Biochemist: The target is a bacterial restriction endonuclease, or possibly one domain of it. Its sequence is: MSVYIRVELQRQIRDCFGECCAYCRTAEFLTAMTFEFEHIIPLAVGGETVFENLCFACPSCNRYKGDRQTAIDSESGETVALFHPQEQVWGQHFSWSEMGTEMRGLTTVGRATIVGLQMNRPALMRARAMWVKLDEHPPKLT

The starting design is an 88-residue minibinder: MLEEFRREFGGNPANRRLLRRFERQLRRLARLFRRPPSPETRRERQEVFYELLDIFSQMLDNDPDYERARRLLRRANRELARQIRRAQ

Predicted structure:
Amino acid sequence: MSVYIRVELQRQIRDCFGECCAYCRTAEFLTAMTFEFEHIIPLAVGGETVFENLCFACPSCNRYKGDRQTAIDSESGETVALFHPQEQVWGQHFSWSEMGTEMRGLTTVGRATIVGLQMNRPALMRARAMWVKLDEHPPKLT
Amino acid sequence: MLEEFRREFGGNPANRRLLRRFERQLRRLARLFRRPPSPETRRERQEVFYELLDIFSQMLDNDPDYERARRLLRRANRELARQIRRAQ
């Protein structure tokens, strides 16, 4: 069941994330997809429809995340919280491989989030390789 | 969209099979847009999108003109995004 999100709030969220997925950082315009506004803490467990609890996410990351707030770090076996796009700094938890095709987790949170949201699935890594050739990936800070 | 890809890549015989695959995937995508939206049809559309992109990448490997490929990618994605919004 969807919740109404005001158009002004939608614009603020889009701008906050640079029209890129909050998790995998894929730019919306590189895809034939319409990215989604998602509650970071789900409504089902008390999350609110406010700027600091919303992010911009590609449909794949949103689908794999679902209503989860945790995932397992494959290296330690620990259950940890998923990366929080509004409260945590992306670059402290993730980086790009030298070629730009693989996302690497720098922390237990980063590794768990990559696996939990399947952000290195083969189709996406092949897409990144093409986007790198075209100088469209990784996303650049303006 | 298909005519633009044939113009850009069809002069190289190495792309002949790739262009036939590209056309088949575009036809598959058109069939998916005629079905009612569902989680399954949305997943299938995403699969076809990534297959189309993989074929494009292979044609680009055969004929590397990255400036034209970048412009073609951006145009094709805008057209497909419009079609997806209409189908939702």
């Amino acid at each position: 069941m969807s919740v109404y999100i005001r158009v002004e709030l939608q614009r603020q969220i889009r701008d906050c994330f640079g029209e890129c997925c909050a998790y995998c950082r894929t730019a919306e315009f590189l895809t034939a997809m319409t990215f989604e506004f998602e509650h970071i803490i789900p409504l089902a467990v008390g999350g609110e429809t406010v700027f600091e609890n919303l992010c911009f996410a590609c449909p794949s990351c949103n689908r794999y995340k679902g209503d989860r707030q945790t995932a397992i770090d494959s290296e330690s076996g620990e259950t940890v919280a998923l990366f929080h796009p509004q409260e945590q700094v992306w670059g402290q938890h993730f980086s790009w491989s030298e070629m730009g095709t693989e996302m690497r987790g720098l922390t237990t949170v980063g590794r768990a989030t990559i696996v939990g949201l399947q952000m290195n699935r083969p189709a996406l890594m092949r897409a990144r390789a093409m986007w790198v050739k075209l100088d469209e990936h990784p996303p650049k800070l303006t | 969209m298909l005519e633009e890809f044939r113009r850009e890549f069809g002069g190289n015989p190495a792309n002949r099979r790739l262009l036939r695959r590209f056309e088949r995937q575009l036809r598959r995508l058109a069939r998916l847009f005629r079905r009612p939206p569902s989680p399954e049809t949305r997943r299938e559309r995403q699969e076809v999108f990534y297959e189309l992109l993989d074929i494009f990448s292979q044609m680009l490997d055969n004929d590397p003109d990255y400036e034209r490929a970048r412009r073609l990618l951006r145009r094709a994605n805008r057209e497909l995004a419009r079609q997806i919004r209409r189908a939702q």

Where does it sit?

Structural biologist: Binder helices 3 and 4 lie mainly across two target stretches, F29 to M33 and A123 to E136. These offer a largely hydrophobic surface, along with the charged R126, K133 and E136. Every structure here is predicted, and each verdict on binding is computed from those structures, not measured.

Biochemist: The first round is L60R. True or false: it binds less tightly than the starting design.

Structural biologist: True, it is predicted to bind less tightly. On helix 3, L60 only grazes target L134. Arginine hydrogen-bonds to the backbone of target K133 and L134, but the binder shifts, and its Q46 and F49 leave target M33. The new bonds may not repay that loss.

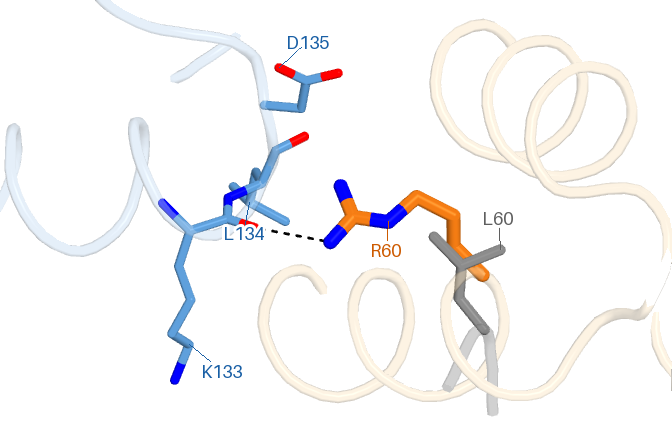
L60R near target K133, L134 and D135, with the old binder overlaid on the new pose, the old side chain gray, the new one orange and target residues blue. Only one of the repeated predictions is pictured each time, with dashes for its possible hydrogen bonds; the text counts only contacts that most of the models share.

Biochemist: Would F49Y help or hurt the interaction?

Structural biologist: Help, by the prediction. F49, on helix 3, rests against target T31, A32 and M33. Tyrosine lies against L30, T31 and M33 and hydrogen-bonds to the L30 backbone, so its hydroxyl probably adds an anchor while the ring still covers the patch. This becomes the parent sequence, the best so far and the base for further mutations.

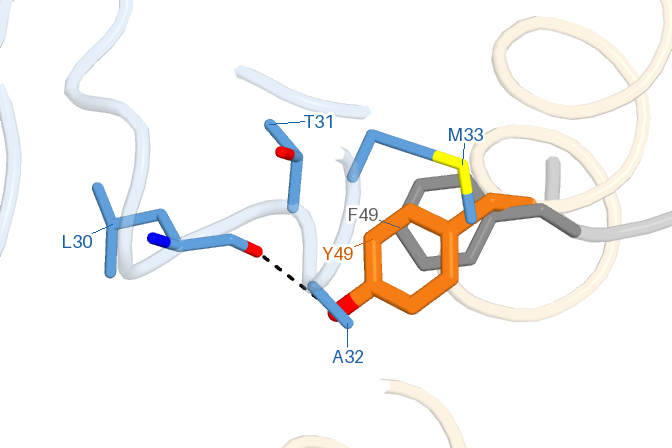
F49Y beside target L30, T31, A32 and M33.

Biochemist: Are P39A, Y49A, S57M and N77Y together likely to harm binding?

Structural biologist: Yes, they are predicted to be harmful. On helix 3, A39 loses a faint contact with target R63, and A49 gives up the ring's packing and the bond to target L30. M57 trades a hydrogen bond to target K133 for broader packing. On helix 4, Y77 bonds to the target backbone at L30 instead of F29, and the pose shifts. Losing Y49 is a plausible cause, but these mutations aren't separated.

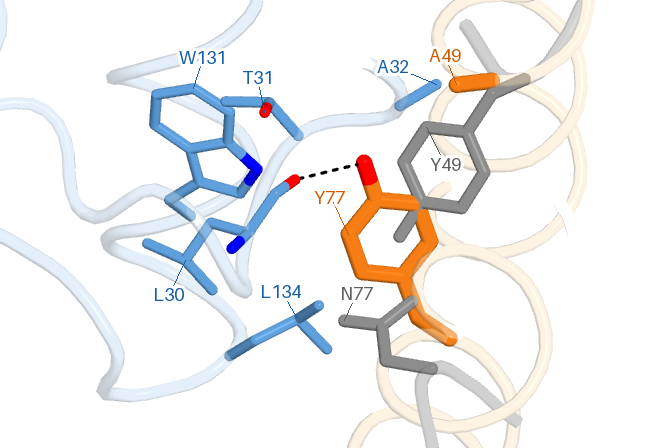
N77Y and Y49A near target L30, A32, W131 and L134, with the old binder overlaid on the new pose.

Biochemist: True or false: Q58P binds less tightly than the parent sequence.

Structural biologist: False; it is predicted to bind more tightly, and it is kept. Neither residue makes a lasting target contact. Proline tends to bend a helix, so it may reshape helix 3. The binder shifts, leaving target P59, S60 and R63, while its Y49 gains packing with target A32 and a hydrogen bond to W131. Binder L60 also settles against target K133.

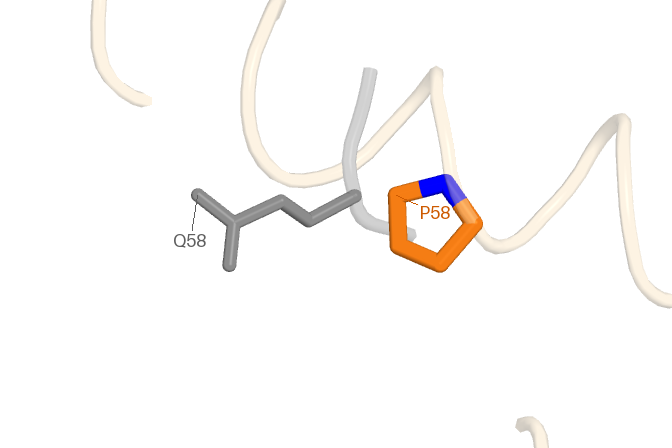
Q58P, with no target residue close enough to draw.

Biochemist: Would Y50D help or hurt?

Structural biologist: Hurt, and badly, in the prediction. Y50, on helix 3, rests on target A127. Aspartate instead meets target A123 and forms a salt bridge with R121, with the binder in a different pose. That rearrangement may matter more than the missing ring.

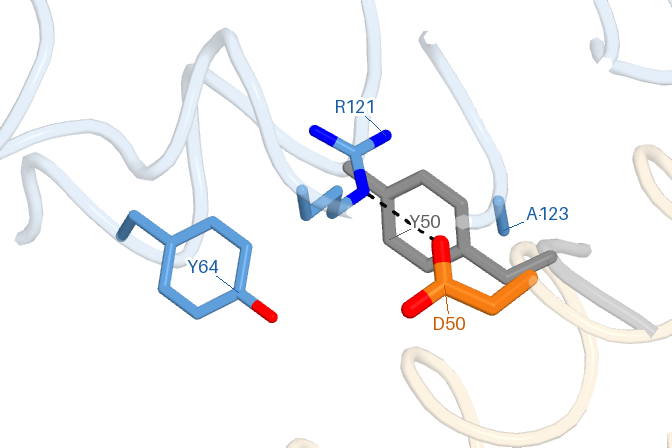
Y50D near target Y64, R121 and A123, with the old binder overlaid on the new pose.

Biochemist: Is the combination of L53V, D54E, I84V and Q88V likely to be harmful?

Structural biologist: Yes, predicted binding is much weaker. On helix 3, V53 holds target M130 but no longer reaches A127, while E54 preserves the salt bridge to target R126. V84, on helix 4, still meets target A32, but the terminal V88 loses glutamine's bond to that residue's backbone. Binder Y49 also loses its bond to target W131. No single mutation can be blamed.

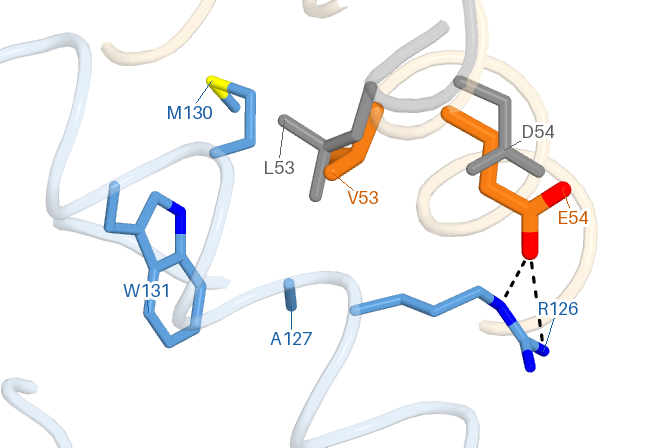
L53V and D54E near target R126, A127, M130 and W131.

Biochemist: True or false: R78N weakens binding.

Structural biologist: True, as modelled. From helix 4, R78 lies against target F29 and forms a salt bridge with E136. The short, neutral asparagine only brushes them, so reach and charge probably both count. Binder R74 picks up a salt bridge to E136, apparently without making up the difference.

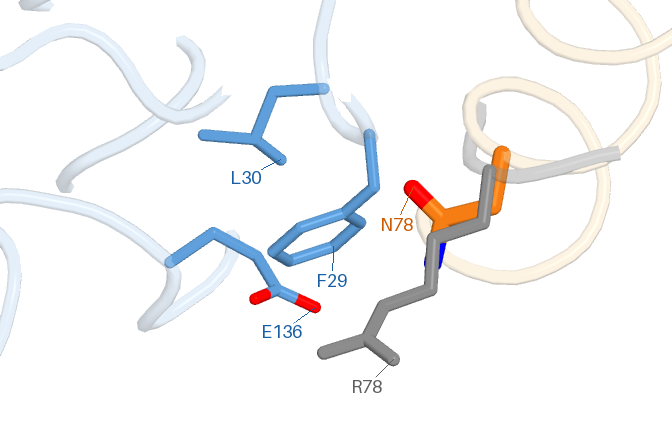
R78N beside target F29, L30 and E136.

Biochemist: Would L53H help or hurt?

Structural biologist: It is predicted to hurt greatly. Histidine contacts target A127 and M130 as leucine does, but the pose shifts, and hydrogen bonds vanish from binder Y49 to target W131 and from binder R74 to target L134. A flat, polar ring probably fits this hydrophobic spot poorly.

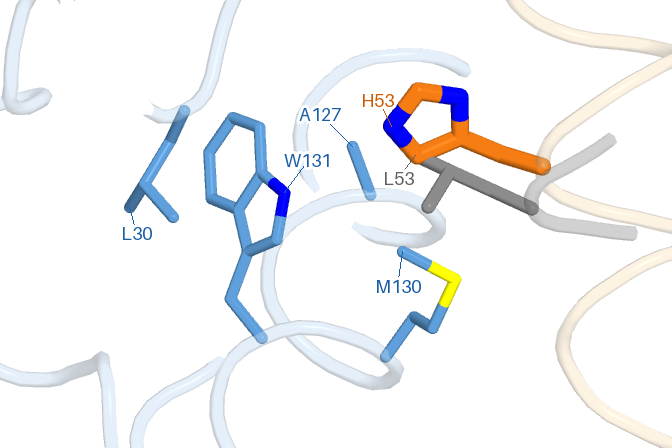
L53H among target L30, A127, M130 and W131.

Biochemist: Is L18A likely to be harmful?

Structural biologist: No, it is predicted to be neutral. This helix 2 position has no lasting target contact with either residue. Elsewhere, binder L53 gains contact with target W131, and binder D54 loses its salt bridge to target R126. The parent sequence keeps L18.

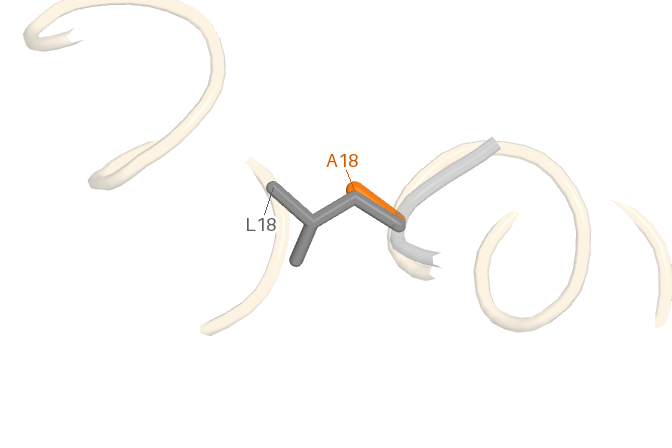
L18A, with no target residue near enough to show.

Biochemist: True or false: S57A binds less tightly than the parent sequence.

Structural biologist: True, weaker binding is expected. S57, on helix 3, hydrogen-bonds to target K133. Alanine has no hydroxyl and only skims target M130 and K133, which likely explains the drop. Binder R74 also exchanges its backbone bond with target L134 for a salt bridge with E136.

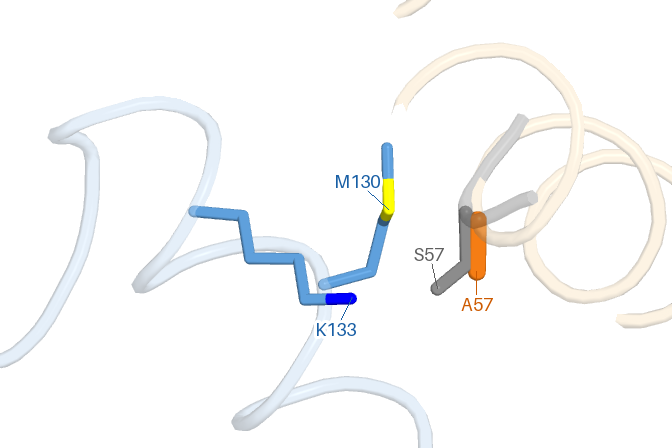
S57A beside target M130 and K133.

Biochemist: Would N77Y alone help or hurt?

Structural biologist: Hurt, by a wide predicted margin. N77 sits against target L134. Tyrosine keeps that contact and adds packing and hydrogen bonds with target L30 and W131. However, binder Y50, D54 and F56 lose their contacts with target A127, R126 and M130, respectively. The bulky ring may gain its contacts at helix 3's expense.

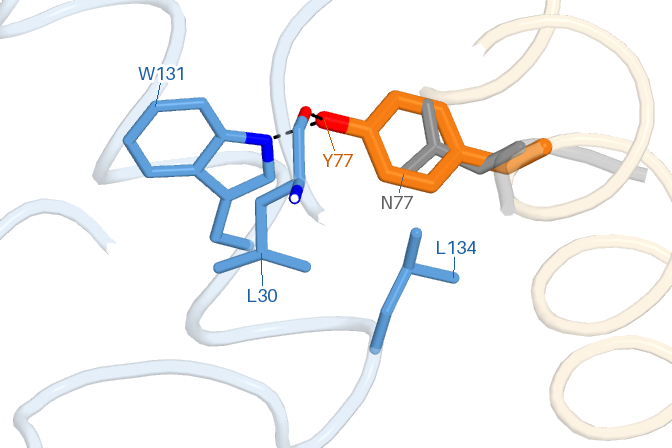
N77Y among target L30, W131 and L134.

Biochemist: Is a round combining L53M, L60R, R70S and A81L likely to be harmful?

Structural biologist: Yes, severely so in the prediction. In the parent sequence, L53 meets target A127 and M130, and L60 meets K133. On helix 4, R70 and A81 meet target L134 and T31, respectively. The variant can't be placed reliably on the target, so there are no new contacts to interpret.

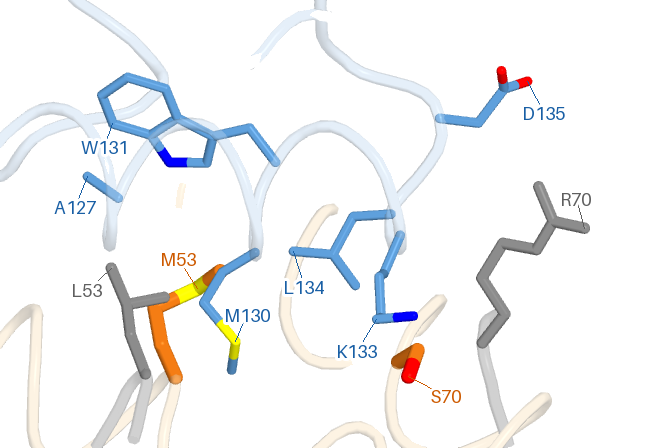
L53M and R70S with target A127, M130, W131, K133 and L134.

Biochemist: True or false: R45M, Y50D, N77T and I84M together weaken binding.

Structural biologist: False; predicted binding is tighter, and all four join the parent sequence. Position 45, on helix 3, has no lasting target contact before or after, and D50 gives up target A127. T77 and M84 keep their predecessors' contacts with target L134 and A32. Binder Y49 gains packing against target W131, although binder Q46, D54 and F56 lose contacts. These changes don't clearly explain the gain or single out a mutation. They do suggest that the cost of Y50D depends on its context.

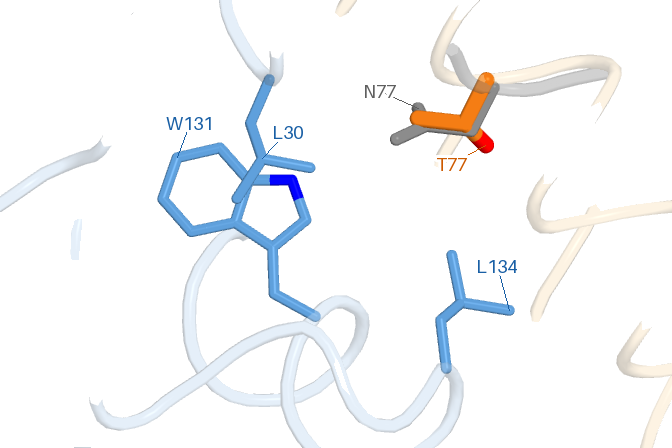
N77T near target L30, W131 and L134.

Biochemist: Would A81M help or hurt?

Structural biologist: It is expected to hurt a great deal. A81 sits against target T31. Methionine also reaches L30 and A32, but binder Y49 loses its packing with target A32 and W131, and binder T77 leaves target L134. The longer side chain probably crowds its neighbours.

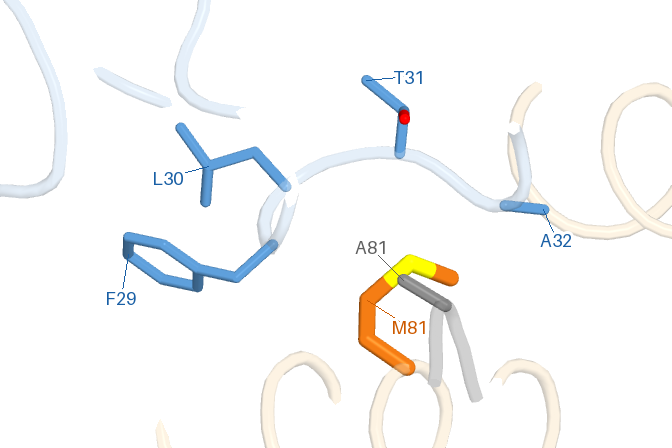
A81M beside target F29, L30, T31 and A32.

Biochemist: Is L60Y likely to be harmful?

Structural biologist: Yes, computed binding is far weaker. Both residues lie against target K133, and binder R85 loses its packing with target E28. The contacts don't explain so large a drop.

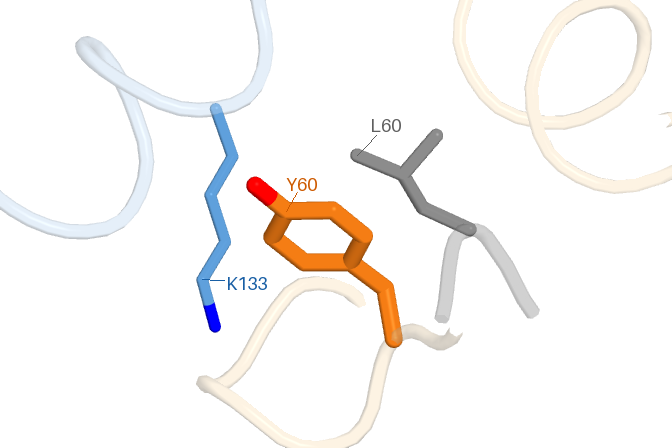
L60Y beside target K133, with the old binder overlaid on the new pose.

Biochemist: True or false: the variant with Y66R, R74Y, R78H and R85M binds less tightly than the parent sequence.

Structural biologist: True, far less tightly by the prediction. All four are on helix 4. Y66 only grazes target K133, but the arginines are well engaged. R74 bonds to the backbone of target L134, R78 pairs with target E136, and R85 bonds to the backbone of target E28, F29 and T31. The variant has no dependable pose. Removing those arginines is the likely cause, though this round isolates none of them.

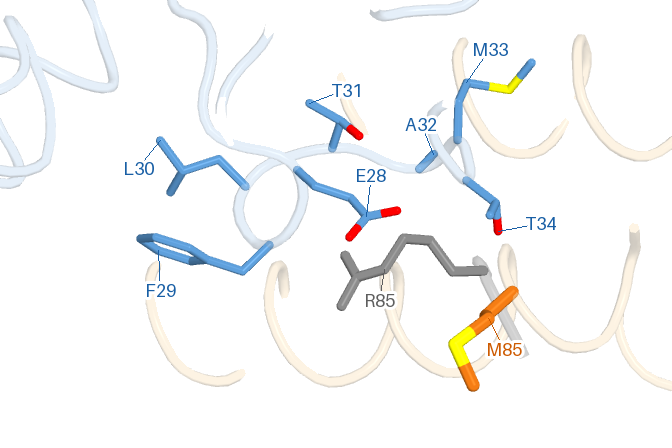
R85M along target E28 to T34, with the variant overlaid on the earlier design's pose.

Biochemist: Which design is best overall?

Structural biologist: The one carrying R45M, F49Y, Y50D, Q58P, N77T and I84M. Its interface is modelled with confidence, and it is predicted to bind far better than the start: MLEEFRREFGGNPANRRLLRRFERQLRRLARLFRRPPSPETRREMQEVYDELLDIFSPMLDNDPDYERARRLLRRATRELARQMRRAQ

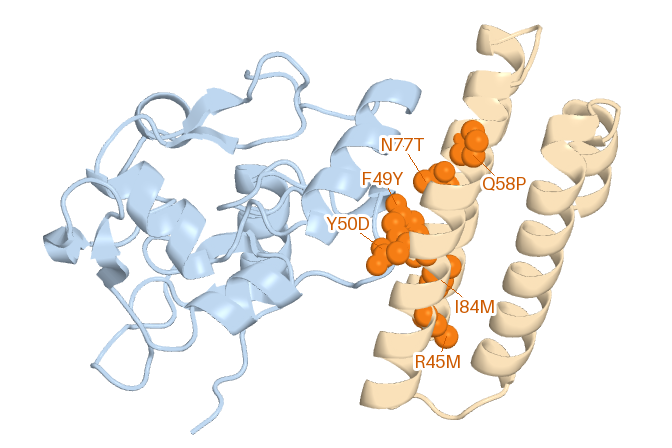
The whole final complex, with the target pale blue, the binder pale orange and side chains that differ from the start as orange spheres.

Biochemist: So what does this target want from a binder?

Structural biologist: On helix 3, the predictions favor a tyrosine at 49, linking the target's L30 backbone to W131, and a leucine at 53 against target A127 and M130. Around target K133, they favor a hydroxyl at 57 and a leucine at 60, with D61 supplying a salt bridge. Proline at 58 seems to help indirectly.

On helix 4, they favor long, positive side chains: R74 and R78 near target E136, and R85 along the target backbone from E28 to T31. Compact residues suit 77 and 81, while M84 and the terminal Q88 hold target A32.

They disfavor tyrosine at 77, methionine at 81, histidine at 53, arginine or tyrosine at 60, and removal of the interface arginines. Several of those mutations add contacts of their own while others are lost elsewhere, so a new side chain is best judged by what happens across the whole interface.